A binder for this site on a VapC family toxin from a Ktedonobacteraceae bacterium must suit a mixed surface, where oily and aromatic side chains lie among charged groups and exposed backbone. Burying the oily parts is favorable, but any polar group covered along the way loses its water and needs a new partner. All structures and binding effects here are computed, and none is measured.

Target sequence: MNNIVVVDTSVVVKWIVTVSDSDIARALLAEWTNKNVRMLAPTLLVYEAVNSLYKYIRAGQMPLEDAELGLRKVIFPLVTLDNSKEPSFSLRTIALASQFHLPATYDAHYLALAEREGCELWTADT

Starting 84-residue minibinder: NEEEEEEEEFDEILEKLAEILEELIEEIEEEDDDDDDDDASELERRYLLMVLQLASKFGKRKGVTVELERKGGFYKIKIRRNKQ

Folding the sequences together gives this model.
Amino acid sequence: MNNIVVVDTSVVVKWIVTVSDSDIARALLAEWTNKNVRMLAPTLLVYEAVNSLYKYIRAGQMPLEDAELGLRKVIFPLVTLDNSKEPSFSLRTIALASQFHLPATYDAHYLALAEREGCELWTADT
Amino acid sequence: NEEEEEEEEFDEILEKLAEILEELIEEIEEEDDDDDDDDASELERRYLLMVLQLASKFGKRKGVTVELERKGGFYKIKIRRNKQ
């Protein structure tokens, strides 16, 4: 049984902020938790999630207290952060970004991690 | 050979799409507006999903196999490195 999924910022933010498809994102979180699926992400997730929550705060759509609770009680406890420093991972990230002509490597980190683990990457359809 | 020709055609399509993306991002960033970063990020993300959808149709192209499935406002993506 494959017990790993890779999640990106678009998914984890929907657990915390009530926006379109947050109900589905939270149902996925409950399903993964009930089935003991490990939710994995690159450490890049931390910076992206914090930045995303801050944008909601600036827009007046979320109080700071809710962002703090979401990070402390939901994202950090439930998401396993992969902090591999292996050069081969970084080189693979660059190769994937190059192959698909991506404008930057950020998304390629999530792709490379899912490729390495042989598991699914989940991302929101926006 | 045909496999190499198909990969070259796929790569040419990606280059043209990437050029269009860069032009659109430049137009957004020329507006001196803090929202520019959010709009550009949304375009980059749409580009990624479109590229992965194309890659999934080509099967074993670009040294990888991409499987993409839409599920309730989300995508499930599986990417495998092809054996050399």

Every change is to the binder, and the partners it touches belong to the target. Each mutant is built on and compared with the baseline, the best design so far.

## Mutant 1

Is predicted binding lower or higher after Ala18Thr, Glu44Tyr, Leu52Val and Arg70Asn? Ala18 grazes target His101, Glu44 rests on Pro103, Leu52 meets Leu111, and Arg70 pairs with Asp125.

Result: Lower. Thr18 hydrogen-bonds to the His101 backbone and Tyr44 stays on Pro103, but the shorter Val52 and Asn70 lose their partners, which may outweigh the gain.

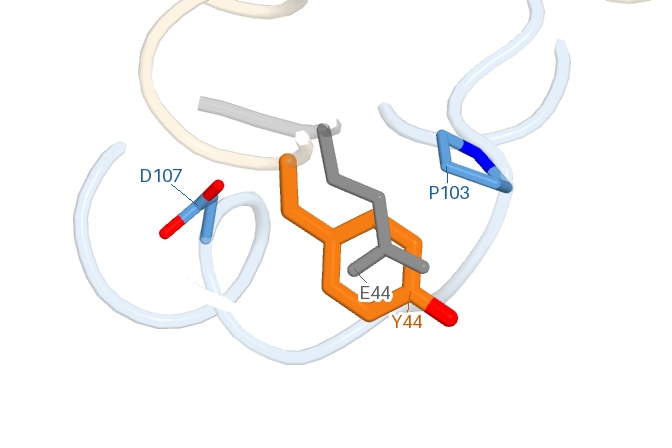
Glu44Tyr near target Pro103 and Asp107, with the old side chain gray, the new orange and target residues blue. Only one of the repeated predictions is pictured each time, with dashes for its possible hydrogen bonds; the description keeps to bonds found in a majority of the models.

## Mutant 2

Do Phe10Thr, Tyr47Phe, Leu49Asn and Lys78Arg give the target a stronger partner? Tyr47 lies against target His101 and Leu102 and hydrogen-bonds to the Phe100 and His101 backbone. Phe10 brushes Phe100, Leu49 brushes Thr123 and Ala124, and Lys78 brushes Gly118 and Cys119.

Result: No, a weaker one is predicted. Phe47 keeps the packing but lacks the hydrogen-bonding hydroxyl, a likely cost despite Arg78's new bond to the Gly118 backbone.

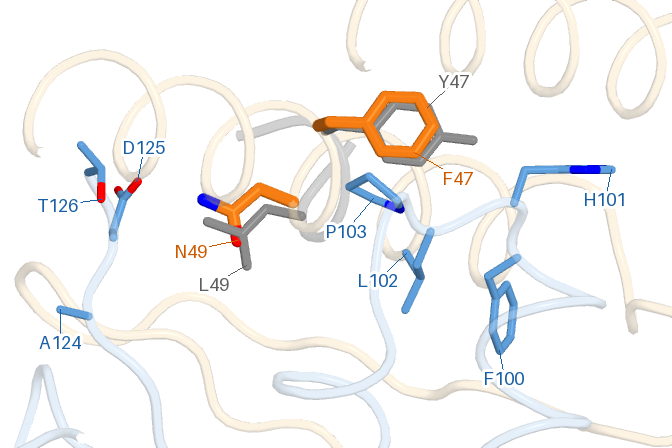
Tyr47Phe and Leu49Asn near target Phe100, His101, Leu102 and Asp125.

## Mutant 3

Is the version with Asp11His, Leu14His, Phe74Trp and Ile79Lys a better binder? Asp11 has no steady partner, Leu14 covers target Phe100 and His101, and Ile79 meets Glu115. Phe74 nestles among Val11, Ile24, Ala25, Trp122 and their neighbors.

Result: No, it is predicted to be far poorer. No reliable bound arrangement emerges, so explanations are tentative: tryptophan may overfill the pocket while two oily contacts turn polar.

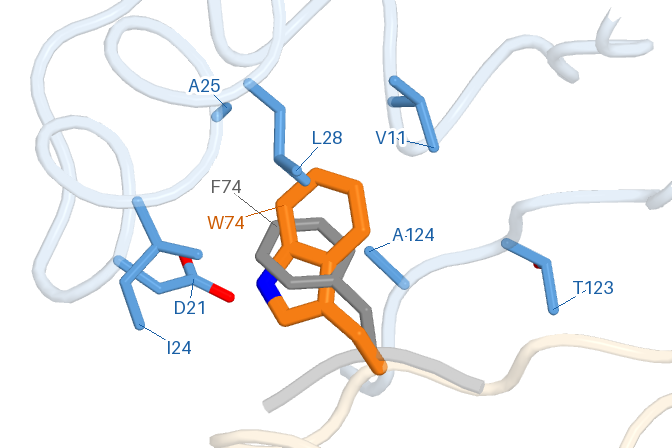
Phe74Trp among target Val11, Ile24, Ala25 and Leu28.

## Mutant 4

Where does Arg45Asp with Val51Leu belong: stronger, weaker or no change? Both sit on helix 2, where Val51 touches target Phe100 and Arg45 pairs with Asp8 and hydrogen-bonds to Ser10, Thr123 and the Ala124 backbone.

Result: Weaker, as modelled. Leu51 still touches Phe100, but Asp45 abandons the polar network and sits near Asp107. Bringing negative charge into an acidic patch is the probable cause.

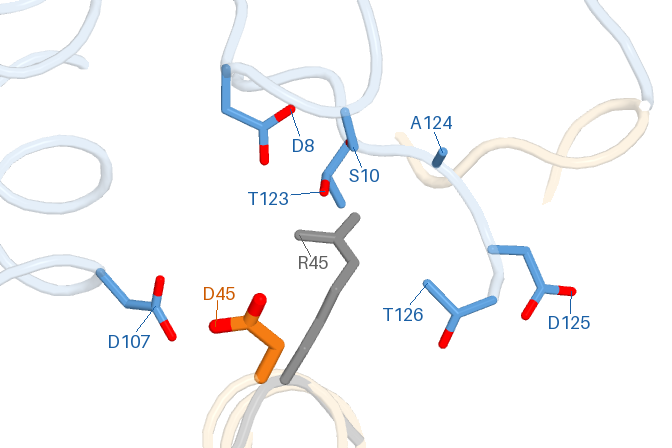
Arg45Asp near target Asp8, Ser10, Asp107 and Thr123.

## Mutant 5

Does predicted binding fall or rise with Phe10Leu, Asp11Leu, Ala55Phe and Lys76Thr? Phe10 skims target Phe100, Asp11 is unengaged, Ala55 sits against Phe100, and Lys76 lies on Trp122 while pairing with Glu120.

Result: Neither; it is essentially the same. Phe55 reaches Gln99 as well as Phe100. Thr76 keeps the packing without the salt bridge, and binder Lys71 now pairs with Glu120, perhaps compensating.

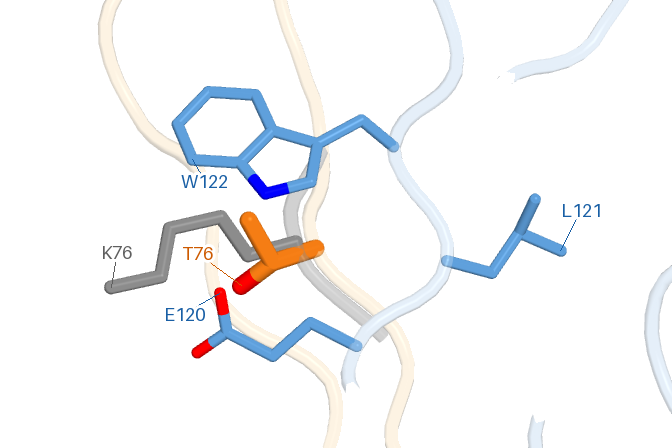
Lys76Thr beside target Glu120 and Trp122.

## Mutant 6

Would Arg61Trp and Lys76Arg make a stronger partner? Arg61, in a loop, has no steady contact; Lys76, on strand 2, engages target Glu120 and Trp122.

Result: Yes, a stronger one is predicted, and both changes enter the baseline. Trp61 covers Gln99 and Phe100, its backbone bonding to Gln99, while Arg76 keeps lysine's partners. Binder Val64, Val66 and Ile79 also settle onto that target helix, so greater nonpolar burial plausibly helps.

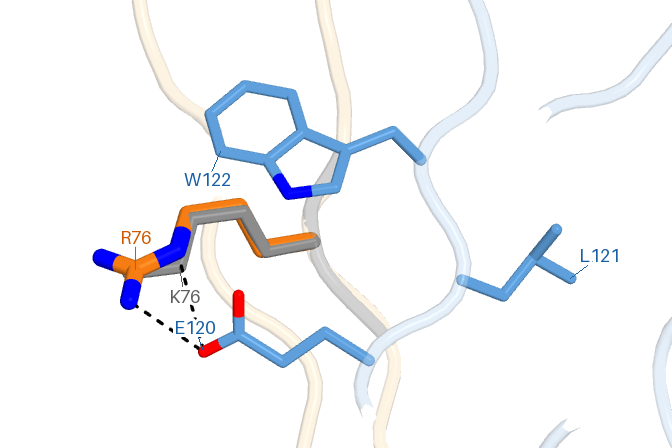
Lys76Arg beside target Glu120 and Trp122.

## Mutant 7

Do Ala18Gly and Ala55Glu yield a better binder? These helical alanines lightly touch target His101 and Phe100, respectively.

Result: No, a poorer one in the prediction. Glu55 presses a charge against Phe100, and Gly18 and other helix 1 residues lose His101. Glycine may loosen the helix, while the aromatic ring offers glutamate no counter-charge.

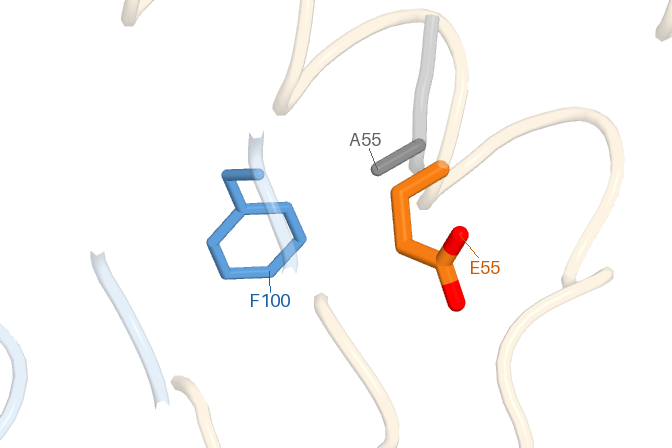
Ala55Glu beside target Phe100.

## Mutant 8

Sort Asp38Val, Arg70Gln, Tyr75Arg and Ile79Ala together: stronger, weaker or no change? Asp38 pairs with target Lys55, Arg70 and Tyr75 engage Asp125, Tyr75's backbone bonds to Thr123, and Ile79 meets Leu96, Phe100 and Glu115.

Result: Weaker, by prediction. Gln70 and Arg75 both hold Asp125, but Val38 loses its partner and Ala79 reaches only Leu111. Binder Arg45 also releases Asp8 and Ser10. These scattered losses probably add up.

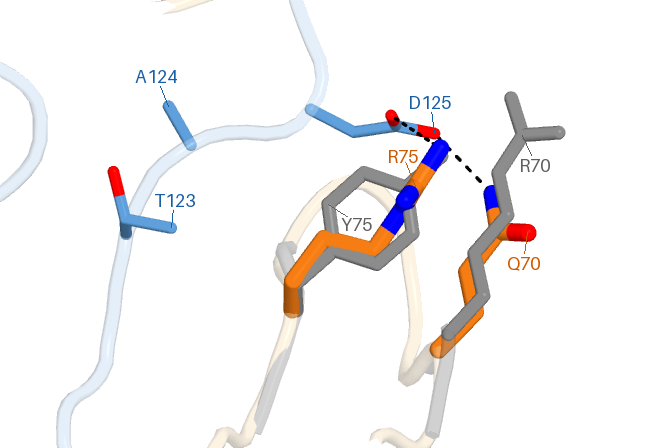
Tyr75Arg and Arg70Gln near target Thr123 and Asp125.

## Mutant 9

Is modelled binding lower or higher after Leu14Gln, Tyr47Leu, Leu48Lys and Arg70Asn? Leu14 touches target His101, Tyr47 grips the Phe100–Leu102 stretch, Leu48 rests on Leu102 and Asp107, and Arg70 pairs with Asp125.

Result: Much lower. Gln14, Leu47 and Asn70 all disengage. Lys48 gains a salt bridge to Asp107, which seems too little to repay those losses and the placement of a charge beside Leu102.

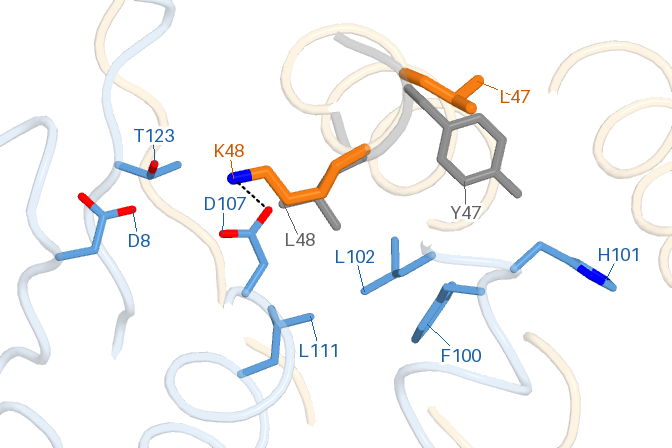
Leu48Lys and Tyr47Leu near target His101, Leu102 and Asp107.

## Mutant 10

Does the target gain a stronger partner from Trp61Lys and Ile77Tyr? Trp61 covers target Gln99 and Phe100, while Ile77 meets Leu121 through both side chain and backbone.

Result: No, a far weaker one is predicted. Backbone bonds survive, but Lys61 loses the ring's packing. Tyr77 extends to Thr123, and its bulk may disturb the neighboring fit.

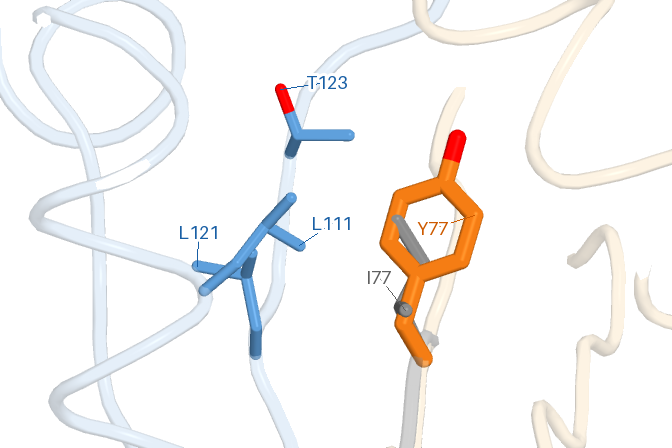
Ile77Tyr near target Leu111, Leu121 and Thr123.

## Mutant 11

Is the Glu15Tyr, Arg81Met version the better binder? Glu15 lies on target His101; Arg81 touches Glu115 and the like-charged Arg92.

Result: No, it is computed to be poorer. Met81 removes the like-charge pairing but loses Glu115, and Tyr15 only grazes His101. Binder Leu52 and Ile79 also shed contacts, suggesting a looser fit.

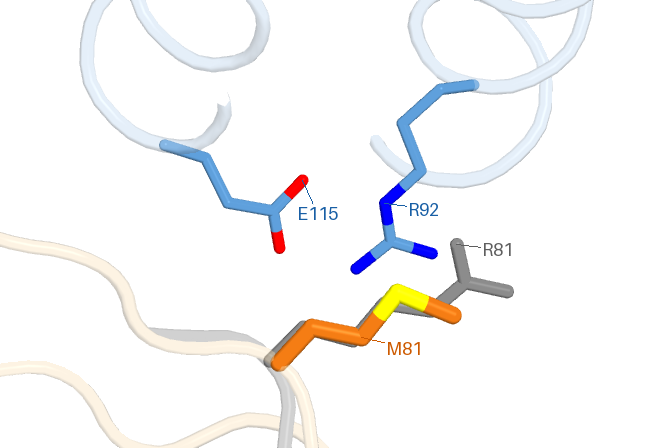
Arg81Met beside target Arg92 and Glu115.

## Mutant 12

Which bin suits Arg45Met, Leu48Arg, Phe74Asn and Lys78Glu: stronger, weaker or no change? Arg45 pairs with target Asp8, Leu48 meets Leu102 and Asp107, Phe74 fills the pocket by Ile24, and Lys78 skims Gly118 and Cys119.

Result: Far weaker, as predicted without any dependable bound structure. Removing charge from the acidic patch while making two oily contacts polar could explain it, though no single change can be blamed.

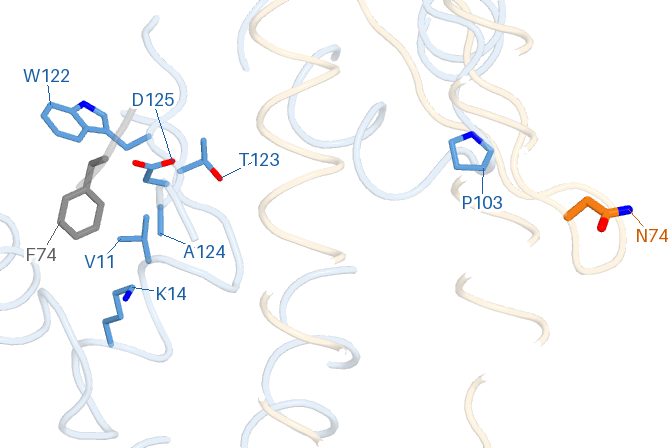
Phe74Asn overlaid on the baseline's pose, near target Val11, Lys14 and Trp122.

## Mutant 13

Which way does predicted binding move with Asp38Gln, Lys62Leu, Ile77Gly and Arg80Glu? Asp38 pairs with target Lys55 and Ile77 rests on Leu121; Lys62 and Arg80 brush Gln99 and Glu115, respectively.

Result: Much lower. Leu62 engages Gln99, but Gln38 forfeits the salt bridge. Gly77 keeps only backbone bonding, and its flexibility may unsettle the strand.

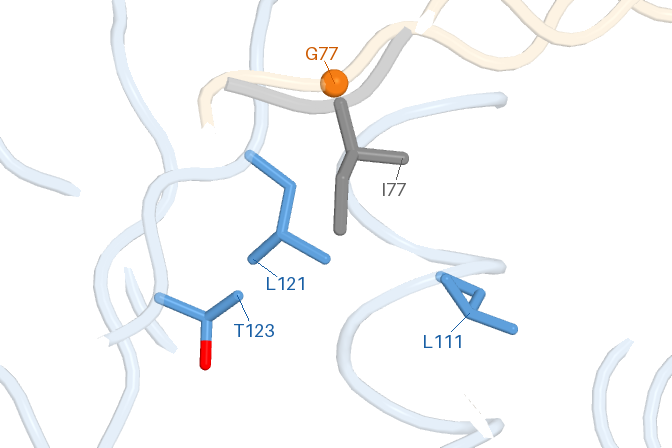
Ile77Gly near target Leu111, Leu121 and Thr123.

## Mutant 14

Do Glu15Arg, Lys71Ile, Gly73Asn and Ile77Val offer a stronger partner? Glu15 touches target His101, Lys71 now has no steady contact, Gly73 bonds backbone to backbone with Asp125, and Ile77 rests on Leu121.

Result: Yes, the prediction is stronger, and all four join the baseline. Ile71 packs against Trp122, Asn73 adds a hydrogen bond to Asp21, and Arg15 stays on His101. Val77 loses side-chain packing but keeps backbone bonding, and its branched shape suits a strand. Binder Arg45 gains Asp107 as Arg70 releases Asp125. The new contacts may share the credit.

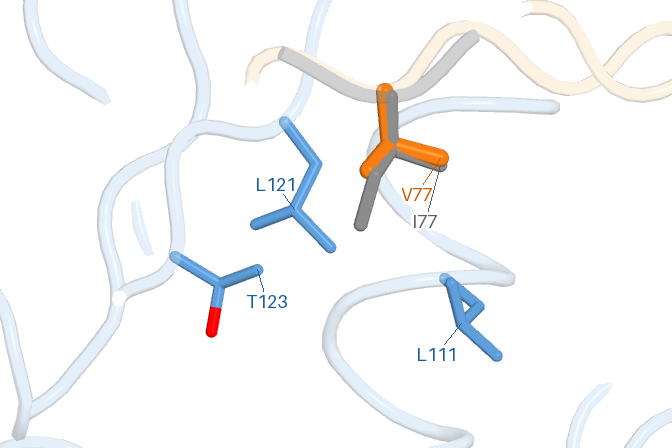
Ile77Val near target Leu111, Leu121 and Thr123.

## Mutant 15

Do Phe74Ile and Lys78Ile make a better binder? Phe74 occupies the target pocket around Val11, Ile24 and Ala25; Lys78 skims Gly118 and Cys119.

Result: No, they are on par in the prediction, and the baseline stands. Ile74 loses Val11, Lys14 and Ala124 but retains Asp21, Ile24, Ala25 and Trp122, while Ile78 meets Glu120. A smaller oily group apparently can serve here.

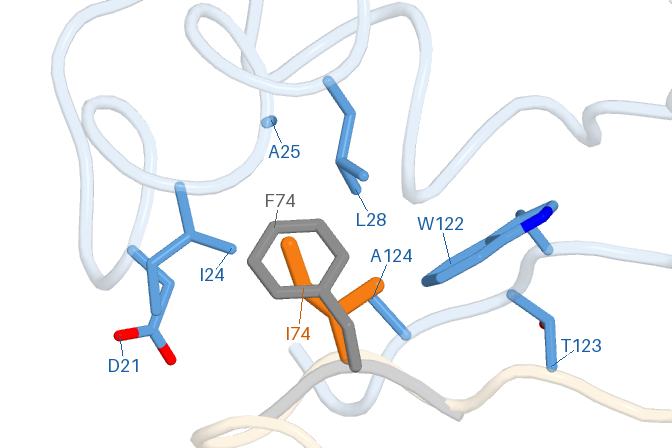
Phe74Ile among target Ile24, Ala25 and Trp122.

## Mutant 16

Classify Ala55Arg with Lys62Ser: stronger, weaker or no change? Ala55 lightly touches target Phe100, and Lys62 grazes Gln99.

Result: Far weaker, as modelled. Arg55 lies on Phe100, which binder Leu52 leaves, and Ser62 replaces Trp61 in backbone bonding to Gln99. Since phenylalanine was tolerated at 55, charge is a likelier problem than size alone.

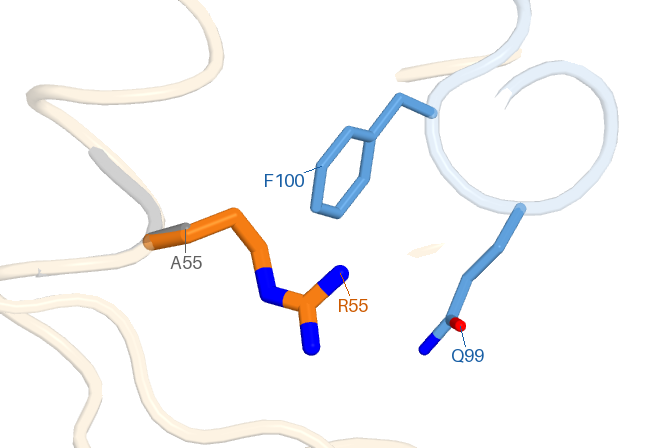
Ala55Arg beside target Gln99 and Phe100.

## Mutant 17

Is predicted binding lower or higher after Glu9Ala and Glu22Asp? Neither helix 1 glutamate steadily touches the target.

Result: Neither; essentially the same. The replacements also make no steady contact, which probably explains the indifference.

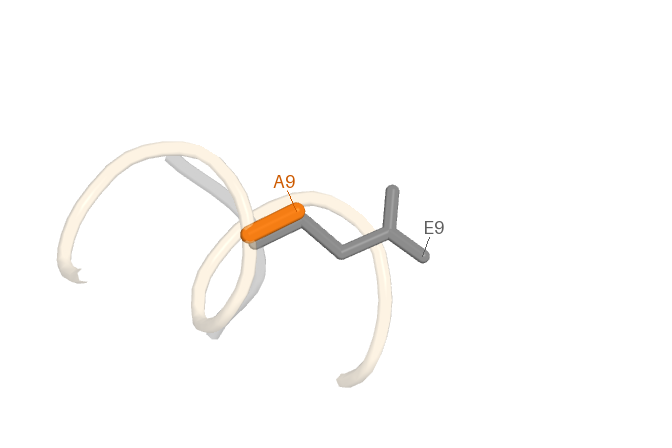
Glu9Ala, with no target residue close enough to draw.

## What the target wants

The best design is mutant 14, predicted to bind far better than the start through a confidently modelled interface. It carries Glu15Arg, Arg61Trp, Lys71Ile, Gly73Asn, Lys76Arg and Ile77Val.

Final sequence: NEEEEEEEEFDEILRKLAEILEELIEEIEEEDDDDDDDDASELERRYLLMVLQLASKFGKWKGVTVELERIGNFYRVKIRRNKQ

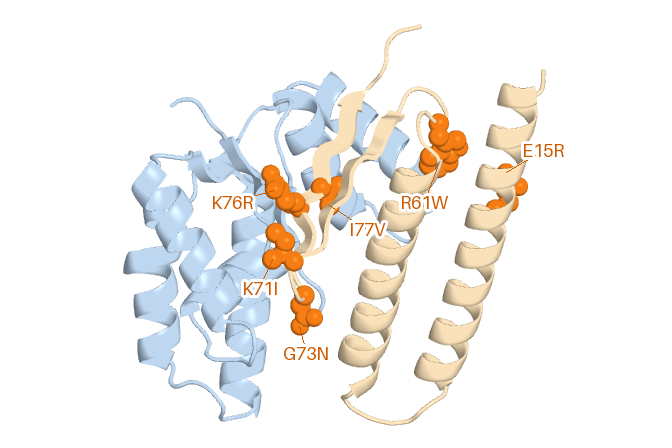
The final complex, with the target pale blue, the binder pale orange and side chains differing from the start as orange spheres.

Because changes come in groups, positional preferences are inferences. On helix 2, the predictions favor Arg45 facing target Asp8 and Asp107, Tyr47 bonding to the backbone around His101, and nonpolar residues at 48, 51 and 52. Near target Phe100, they favor a large ring at binder position 61 and an uncharged residue at 55.

Along the target's Leu121–Asp125 edge, they favor backbone pairing from binder positions 73, 75 and 77, with valine or isoleucine at 77. Phenylalanine or isoleucine suits the pocket at 74, while Ile71 and Arg76 cover target Trp122 and Asn73 reaches target Asp21.

The predictions argue against acid at binder position 45, charge at 48 or 55, tryptophan or asparagine at 74, and glycine or tyrosine at 77.